A proline lodged between a glycine and a pair of histidines is the landmark of this site on a probable chorismate pyruvate-lyase from Betaproteobacteria. All structures and binding effects described here came from computation, and none was measured in a laboratory.

Target sequence: MRNLNRKAGAPDAGGWQARLDPAMGGYRPWLAETGSLTARIQRACPREAPFAVRLLNQGHGRPCADEYPVLPLRAARLVQVREVLLQSGSRPVVFAHTVALERGRRLLERAGGRSLGGLLFSDPLVLAGPHHYRCLNARDRLYRHALPWCGDTAPRRLWARRALFQRGRGLLLVTEVFLPAILDLNQP

Starting minibinder: MRALLYFAQLMEERAKRTGKSPKEAAKDFLDFFKFLKRHGFFPGASPEELDEMERRFREAASR

Computed backbone of the complex, before any changes:
């Protein structure tokens, strides 16, 4: 994957690539954000359609198949799952899916109806791992869960990124699926 | 390789944001780095690059 390999990078244990991909197109500045994605979206929202978070669900669930290899999970274990939309006004721009293990559940509870990404970025005890990327399609559960929020576009592929976060004994795997409406936000 | 450089950048930015000394930052990140390495989060990095990064964390943490 490293030297002259310019294809999508070698996958991690769950099949996610380490490299940014030219095929990302207009999604690339969002996927490549190393600071707070929440803050970047918030700055890009127009005044008449301000940033908002919509909680879709939070509770016990099963990890996606590609999450097991990168987490210290026993097979068939239920975990805490949180799914939200990041929005500009009423338009969803990101579908976020979080898996929390052990004490990471407490961070989900602390987030409430707010952006978990913003909370993680500002918490001085949180350690962030690197982002990995995947171009999702209809075979991916998260593509199917995100598709209803894509408006009329009905894209055949969705770019996503994920990273592991640790706070004490808490682990969270945060996945962000970028929806077509994010391309309408103003880039700085 | 890129994931490893990204991780190094994240650590440096966090240390600045939290006001932690280099020793404190290295201690926080050493066990996390080893976890990430074990679970395949650096899929472009050579064994040499991974060993070098781990050595840097150990040395900084022991100062």
């Amino acid at each position: 994957m490293r030297n002259l390999n310019r294809k999508a990078g070698a996958p991690d244990a769950g099949g996610w690539q380490a490299r940014l991909d030219p095929a990302m197109g207009g999604y690339r500045p969002w996927l490549a954000e190393t600071g707070s994605l929440t803050a970047r979206i918030q700055r890009a929202c127009p005044r008449e359609a301000p940033f908002a978070v919509r909680l879709l669900n939070q509770g016990h669930g099963r990890p996606c198949a590609d999450e097991y290899p990168v987490l210290p999970l026993r097979a068939a274990r239920l975990v805490q799952v949180r799914e939200v939309l990041l929005q500009s006004g009423s338009r969803p721009v990101v579908f976020a899916h979080t898996v929390a293990l052990e004490r990471g559940r407490r961070l989900l509870e602390r987030a409430g109806g707010r952006s978990l990404g913003g909370l993680l970025f500002s918490d001085p005890l949180v350690l962030a791992g690197p982002h990995h990327y995947r171009c999702l399609n209809a075979r991916d559960r998260l593509y199917r869960h995100a598709l209803p929020w894509c408006g009329d576009t009905a894209p055949r592929r969705l770019w996503a990124r994920r990273a592991l976060f640790q706070r004490g004994r808490g682990l969270l795997l945060v996945t962000e699926v970028f929806l077509p409406a994010i391309l309408d936000l103003n880039q700085p | 390789m890129r994931a490893l450089l990204y991780f190094a950048q994240l650590m440096e930015e966090r240390a600045k944001r939290t006001g932690k000394s280099p020793k404190e930052a290295a201690k926080d990140f050493l066990d996390f780095f080893k976890f990430l390495k074990r679970h395949g989060f650096f899929p472009g990095a050579s064994p040499e690059e991974l060993d070098e990064m781990e050595r840097r964390f150990r040395e900084a943490a022991s100062r």

That proline, Pro130, lies in a largely nonpolar target loop running from Pro124 to His131. Beside it are strands carrying His132 and Leu164, and a stretch carrying Val70 and Pro72. The binder began with its first helix along the loop, and its second helix and the following loop against the neighbouring surface. Each trial was compared with the baseline, the best design up to that point.

## Trial 1: M1F

With M1F in place, the binder was predicted to fall far short of the baseline. The binder's N-terminal Met1 had no lasting contact with the target, yet with phenylalanine there the complex could not be modelled reliably. The contacts did not explain this, and Met1 stayed.

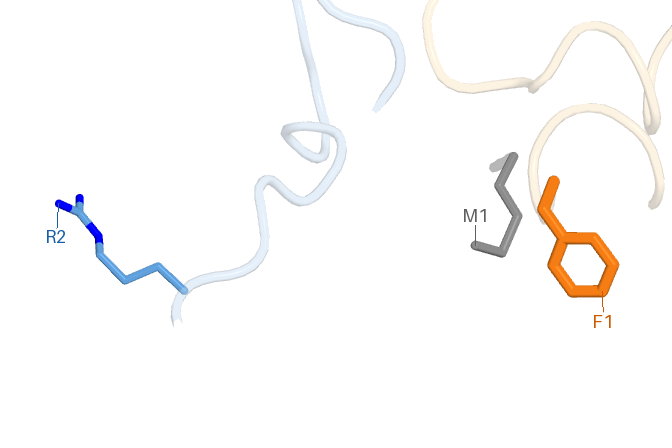
M1F near target Arg2, with the old side chain in gray, the new one in orange and the target in blue. Throughout, dashed lines are the polar contacts of just the one model drawn; the text follows the consensus of the predictions, so the two can differ.

## Trial 2: A45L

With A45L in place, the binder did far worse than the baseline in the prediction. Ala45, in the loop after the binder's second helix, also made no consistent target contact. The leucine variant had no dependable placement, for reasons the contacts left open, and was dropped.

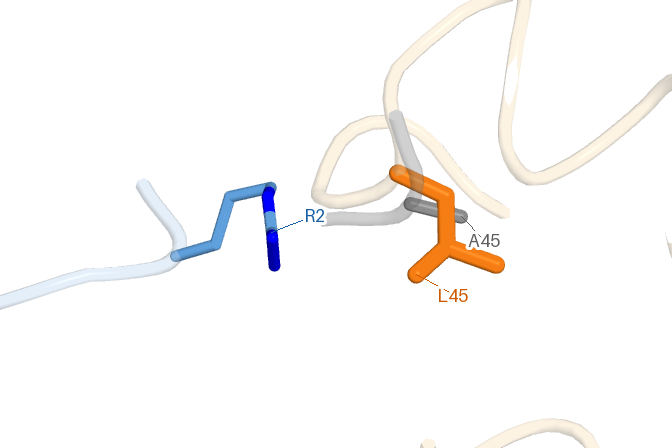
A45L overlaid on the earlier design's pose, with target Arg2.

## Trial 3: Y6A

For Y6A, the predicted binding outlook was strongly negative. Tyr6, on the binder's first helix, had rested against target Thr34, Pro130 and His131 and hydrogen-bonded to His131. Alanine left the binding mode uncertain, probably because a methyl group cannot replace a broad ring lying across those residues. Tyr6 was retained.

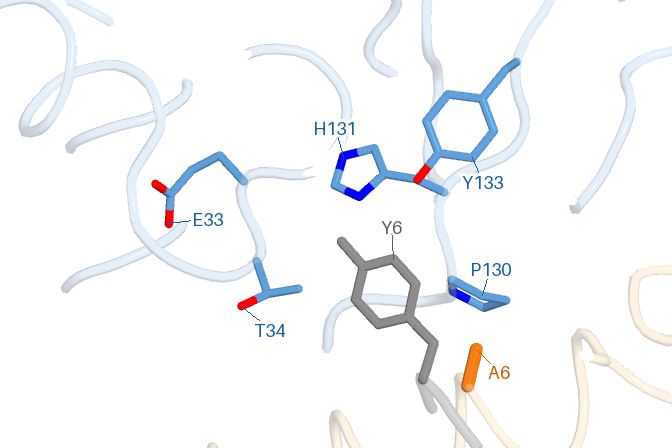
Y6A with target Thr34, Pro130 and His131.

## Trial 4: F32Y/L36V/F41L

Following F32Y/L36V/F41L, predicted affinity fell sharply from the baseline. All three original binder residues had touched target Leu164. Phe32 also covered Leu127 through Gly129 and Gln166, while Phe41 met Val70 and His132.

No convincing complex emerged, and the set was discarded. Adding a hydroxyl and shrinking two neighbours may have spoiled a shared hydrophobic cluster, but the effects could not be separated.

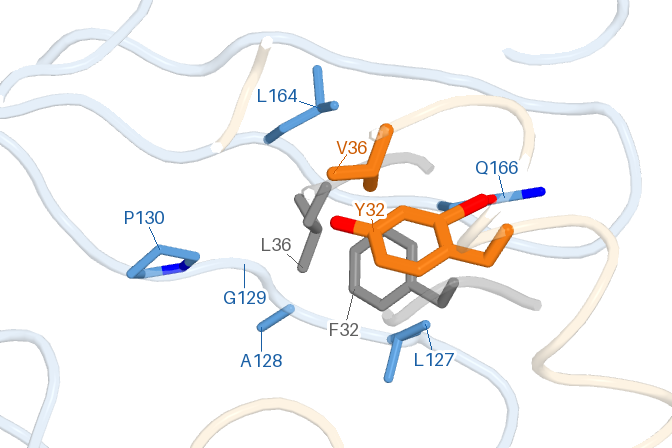
F32Y and L36V with target Leu127, Gly129, Leu164 and Gln166.

## Trial 5: Y6S/L10N

The Y6S/L10N mutant was classed as strongly affinity-reducing in the prediction. Binder Leu10 had lain over target Ala128 and Gly129, a helical turn from Tyr6. With both replaced by small polar residues, the binder's position became unclear. Losing the Tyr6 ring could have been enough, as in trial 3, so little was learned about Asn10. Neither substitution was kept.

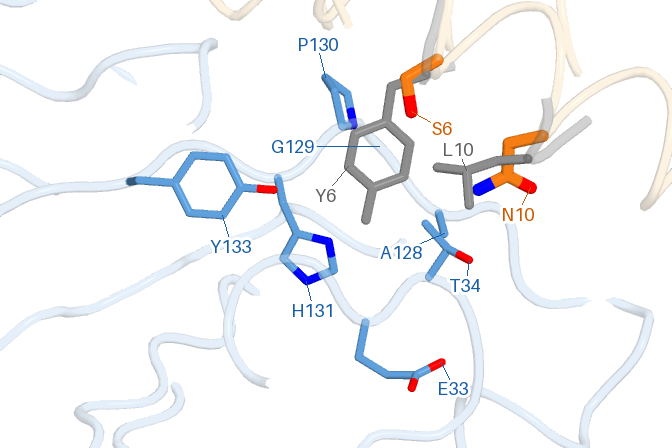
Y6S and L10N with target Thr34 and Ala128 through His131.

## Trial 6: F41W

Once F41W was made, the baseline was expected to be outperformed. In the loop after the binder's second helix, Phe41 had contacted target Val70, His132 and Leu164, with a backbone hydrogen bond to His132. Tryptophan preserved all of that, reached Ala163 and Leu173, and added a hydrogen bond to the Val70 backbone.

The larger ring probably filled spare room, and its indole NH offered a donor that phenylalanine lacks. Although binder Leu10 lost touch with target Ala128, this design became the baseline.

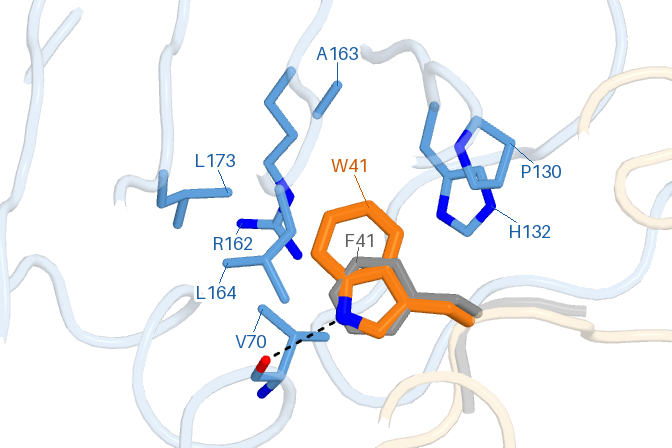
F41W with target Val70, His132, Ala163, Leu164 and Leu173.

## Trial 7: Y6F/L10I/L36I

With Y6F/L10I/L36I in place, the modelled binder appeared far weaker than the baseline. Binder Tyr6 lost the hydroxyl available to target His131, while the leucines against target Gly129 and Leu164 became isoleucines. Beta-branched residues fit helices less comfortably and present a different shape, which may have mattered. With no reliable structure, no single cause could be assigned, and the baseline stood.

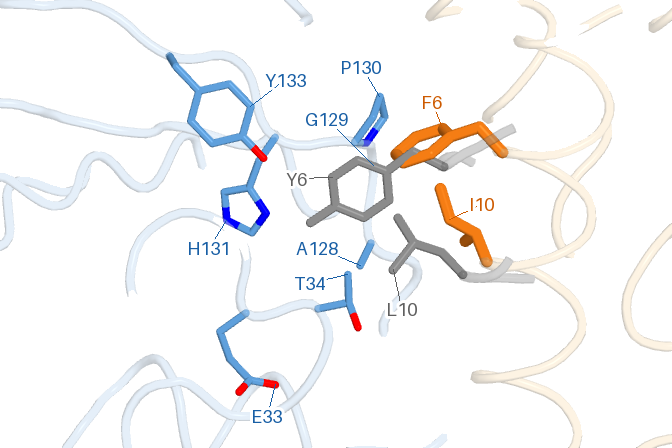
Y6F and L10I overlaid on the earlier design's pose, with target Thr34 and Ala128 through His131.

## Trial 8: A3P

With A3P in place, the binder underperformed the baseline in the prediction. Near the start of the binder's first helix, Ala3 had touched target Pro130, whereas proline touched Ala18. Binder Tyr6 also lost both its packing and its hydrogen bond with His131, and Leu10 left Gly129. The rigid proline may have shifted the helix in this design. Ala3 remained.

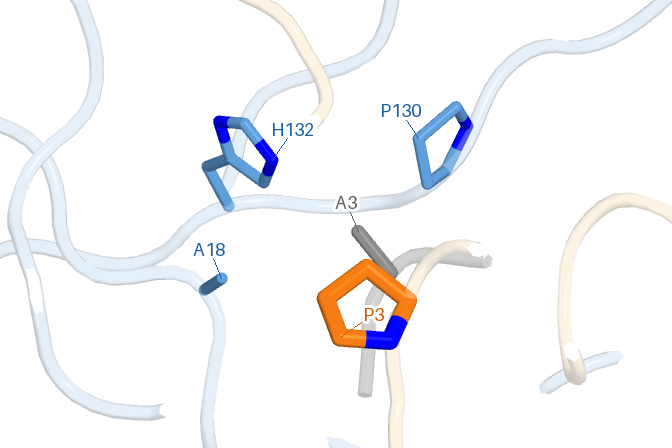
A3P with target Ala18, Pro130 and His132.

## Trial 9: R17K/F29A/F35L

For R17K/F29A/F35L, the computed binding outlook was positive. Binder Arg17 had leaned on target Phe121, while lysine only grazed Pro124. On the second helix, Ala29 gave up most of Phe29's contact with target Leu127, and Leu35 kept Phe35's partners, Pro72, Leu164 and Leu171.

Elsewhere in the binder, Met11 gained Leu127, and Leu36 gained Gly129 and Pro130. Ala3 and Tyr6 lost Pro130, and the Tyr6 hydrogen bond to His131 disappeared, so that bond seemed dispensable here. Smaller side chains may have let the helices settle differently, though none could be credited alone. All three entered the baseline.

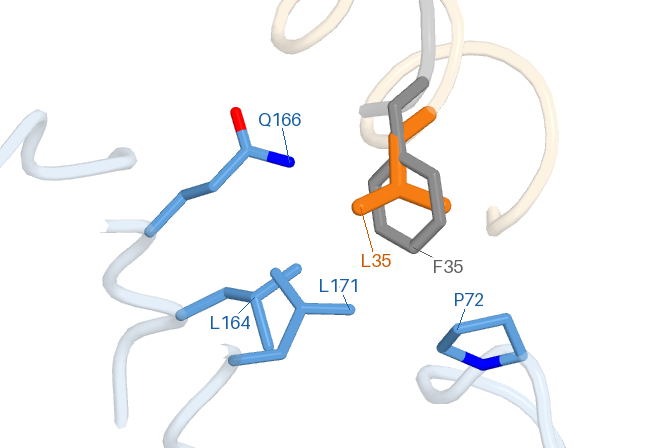
F35L with target Pro72, Leu164, Gln166 and Leu171.

## Trial 10: F7M/G40S

After F7M/G40S, predicted affinity dropped far below the baseline. Binder Phe7 had only brushed target Ala128, and methionine made no stable contact. Position 40 stayed at the fringe of target His132.

The larger changes were indirect. Binder Tyr6 gained contacts along Ala128 through Pro130, but Met11 lost Leu127, and Arg14 lost Pro124 and its hydrogen bond to the Val126 backbone. Phe7 may have braced the first helix, or Gly40 may have allowed a turn that serine resisted. Both original residues stayed.

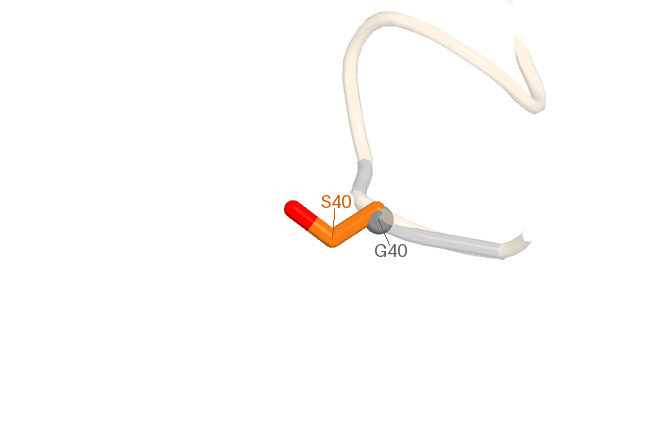
G40S, with no target residue close enough to be drawn.

## Trial 11: T18M

The T18M mutant came out as strongly affinity-reducing in the modelling. Thr18, at the end of the binder's first helix, had skimmed target Pro124 and Leu125, and methionine packed properly against Leu125. Binder Phe7 gained Gly129 and Phe32 gained Phe165, while Leu35 lost Leu164. These changes did not account for so large a setback, and the extra contacts were no guide to the outcome. Thr18 was kept.

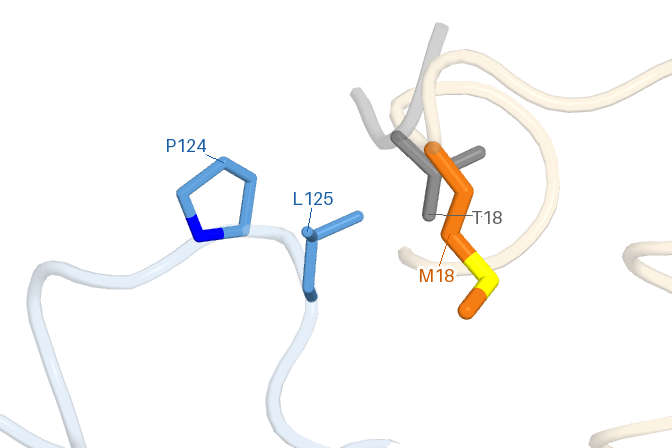
T18M with target Pro124 and Leu125.

## Trial 12: R14K/K20R

With R14K/K20R introduced, the baseline was expected to remain the better binder. Arg14, on the binder's first helix, had contacted target Pro124 and Leu127 and hydrogen-bonded to the Val126 backbone. Lysine kept Pro124 but bonded to the Asp123 backbone instead, leaving Leu127, which binder Met11 also lost.

Binder Arg20 touched Leu125 more firmly than Lys20 had, and Phe7 gained Gly129 and Pro130. Uncovering the hydrophobic Leu127 plausibly outweighed those gains. The pair was not carried forward.

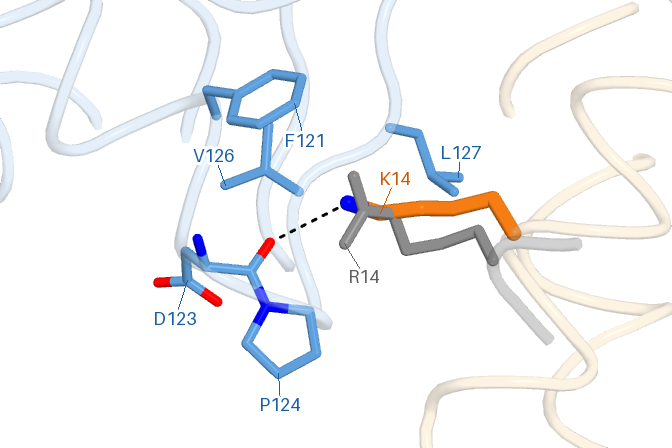
R14K with target Asp123, Pro124, Val126 and Leu127.

## Trial 13: F32W/H39N

With F32W/H39N in place, the binder appeared in the prediction to trail the baseline badly. Binder Phe32 had sat between the target loop and Leu164. His39 had lain along target Val70, Leu71 and Pro72, hydrogen-bonding to the Leu71 backbone. Tryptophan may have been too bulky, or asparagine too short, but the variant gave no trustworthy complex to examine and was set aside.

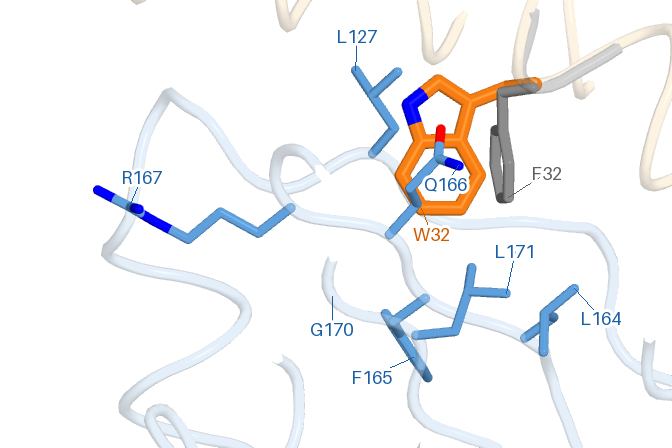
F32W overlaid on the earlier design's pose, with target Leu127, Leu164, Gln166 and Leu171.

## Trial 14: D28L/F32Y/L35F

With D28L/F32Y/L35F in place, the binder's computed performance was far below the baseline's. Along the binder's second helix, Asp28 had been marginal to target Leu127 and Gln166, Phe32 central to the site, and Leu35 against Pro72, Leu164 and Leu171. The variant's placement was unresolved, and it was dropped. A hydroxyl at position 32 was again a suspect, as in trial 4, but was never tested alone.

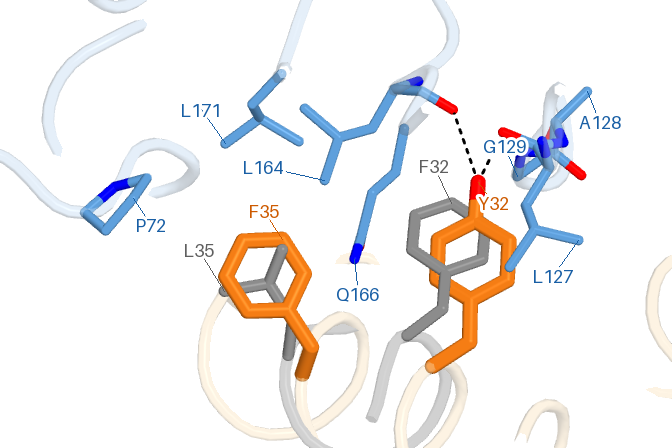
F32Y and L35F with target Pro72, Leu127, Leu164 and Leu171.

## Trial 15: H39Y/W41I

For H39Y/W41I, the modelled binding outlook was very poor. Binder Tyr39 still covered target Val70 through Pro72, but lacked the histidine's hydrogen bond to Leu71. Ile41 kept the backbone bond to His132, but gave up tryptophan's bond to Val70 and its reach to Arg162, Ala163 and Leu173.

Binder Phe32 and Leu35 also lost Leu164, and Leu35 lost Pro72. Nonpolar packing without the side-chain hydrogen bonds or the deep indole was apparently insufficient. His39 and Trp41 stayed.

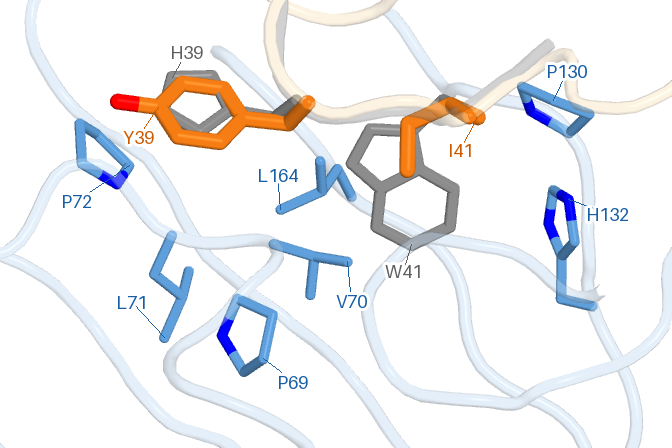
W41I and H39Y with target Val70, Leu71, Pro72, His132 and Leu164.

## Trial 16: R14Y/T18S

Following R14Y/T18S, predicted affinity rose above the baseline. Binder Tyr14 gave up arginine's Pro124 contact and hydrogen bond to Val126, and lay along target Leu125, Val126 and Leu127. Ser18, like threonine, only skirted Pro124 and Leu125.

Binder Ala3 and Tyr6 regained Pro130, and Tyr6 recovered its His131 hydrogen bond, while Leu35 lost Leu164 and Leu36 lost Gly129 and Pro130. An aromatic face plausibly suited this greasy stretch of loop, although serine's share was unknown. Both substitutions joined the baseline.

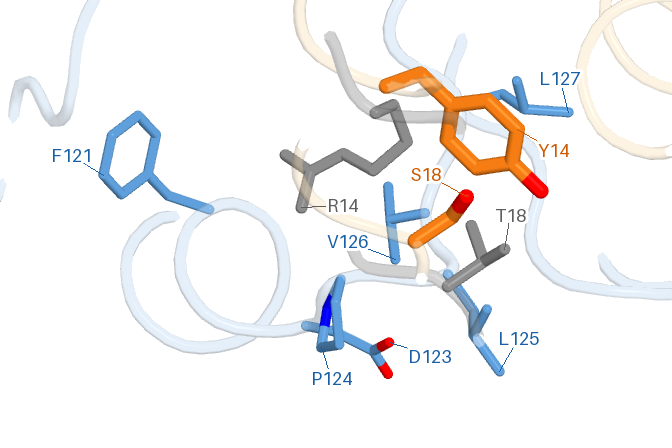
R14Y and T18S with target Pro124, Leu125, Val126 and Leu127.

## Trial 17: A3P/E52A

The A3P/E52A mutant was predicted to be roughly affinity-neutral. Binder Pro3 again traded target Pro130 for Ala18, but this time Tyr6 kept its contacts. Position 52, on the binder's third helix, stayed clear of the target. Either the revised first helix tolerated proline better than in trial 8, or E52A offset its cost. The baseline was unchanged.

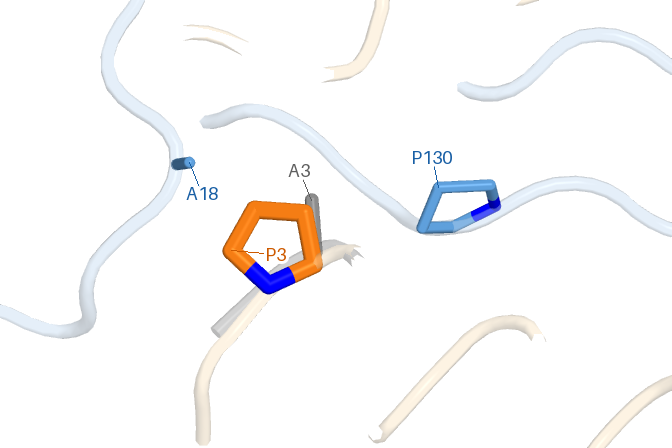
A3P with target Ala18 and Pro130.

## Trial 18: H39R

With H39R made, the baseline was expected to be about matched. Binder Arg39 reproduced histidine's contacts with target Val70, Leu71 and Pro72, including the hydrogen bond to the Leu71 backbone, and binder Leu35 regained Leu164. Both side chains can lie flat and donate a hydrogen bond, which probably made them interchangeable. His39 was retained.

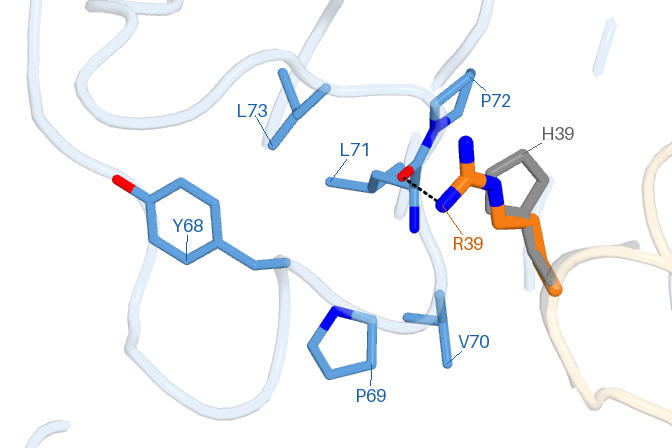
H39R with target Val70, Leu71 and Pro72.

## What the predictions favor

The best design came from trial 16 and carried R14Y/R17K/T18S/F29A/F35L/F41W. It had a confidently modelled interface and was predicted to bind far better than the start.

Final sequence: MRALLYFAQLMEEYAKKSGKSPKEAAKDALDFFKLLKRHGWFPGASPEELDEMERRFREAASR

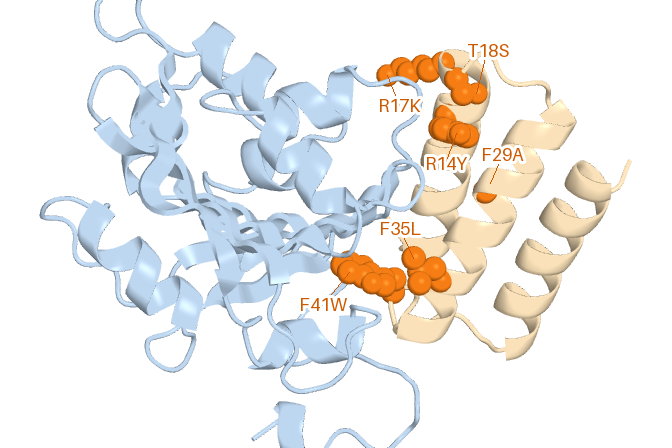
The final complex, with the target in pale blue, the binder in pale orange and side chains that differ from the start as orange spheres.

The predictions favored aromatic side chains on the binder, spread along the target's loop and adjoining strands. The clearest cases were Trp41, reaching between target Val70, His132 and Leu173 while bonding to the Val70 backbone, and Tyr6, covering Pro130 and His131. Binder Tyr14 along Leu125 through Leu127, and Phe32 between that loop and Leu164, also looked well suited, though neither position was changed alone.

Around these, the favored design used flexible nonpolar side chains at binder positions 10, 11, 35 and 36. Position 39 accepted histidine or arginine, each able to hydrogen-bond to the target's Leu71 backbone.

The predictions argued against a small residue at binder position 6 and against added hydrophobic bulk at the peripheral positions 1, 18 and 45. Proline at position 3 brought no evident benefit. With less certainty, since other substitutions came along, they also disfavored replacing Phe32 with tyrosine or tryptophan, making position 41 aliphatic, and uncovering target Leu127.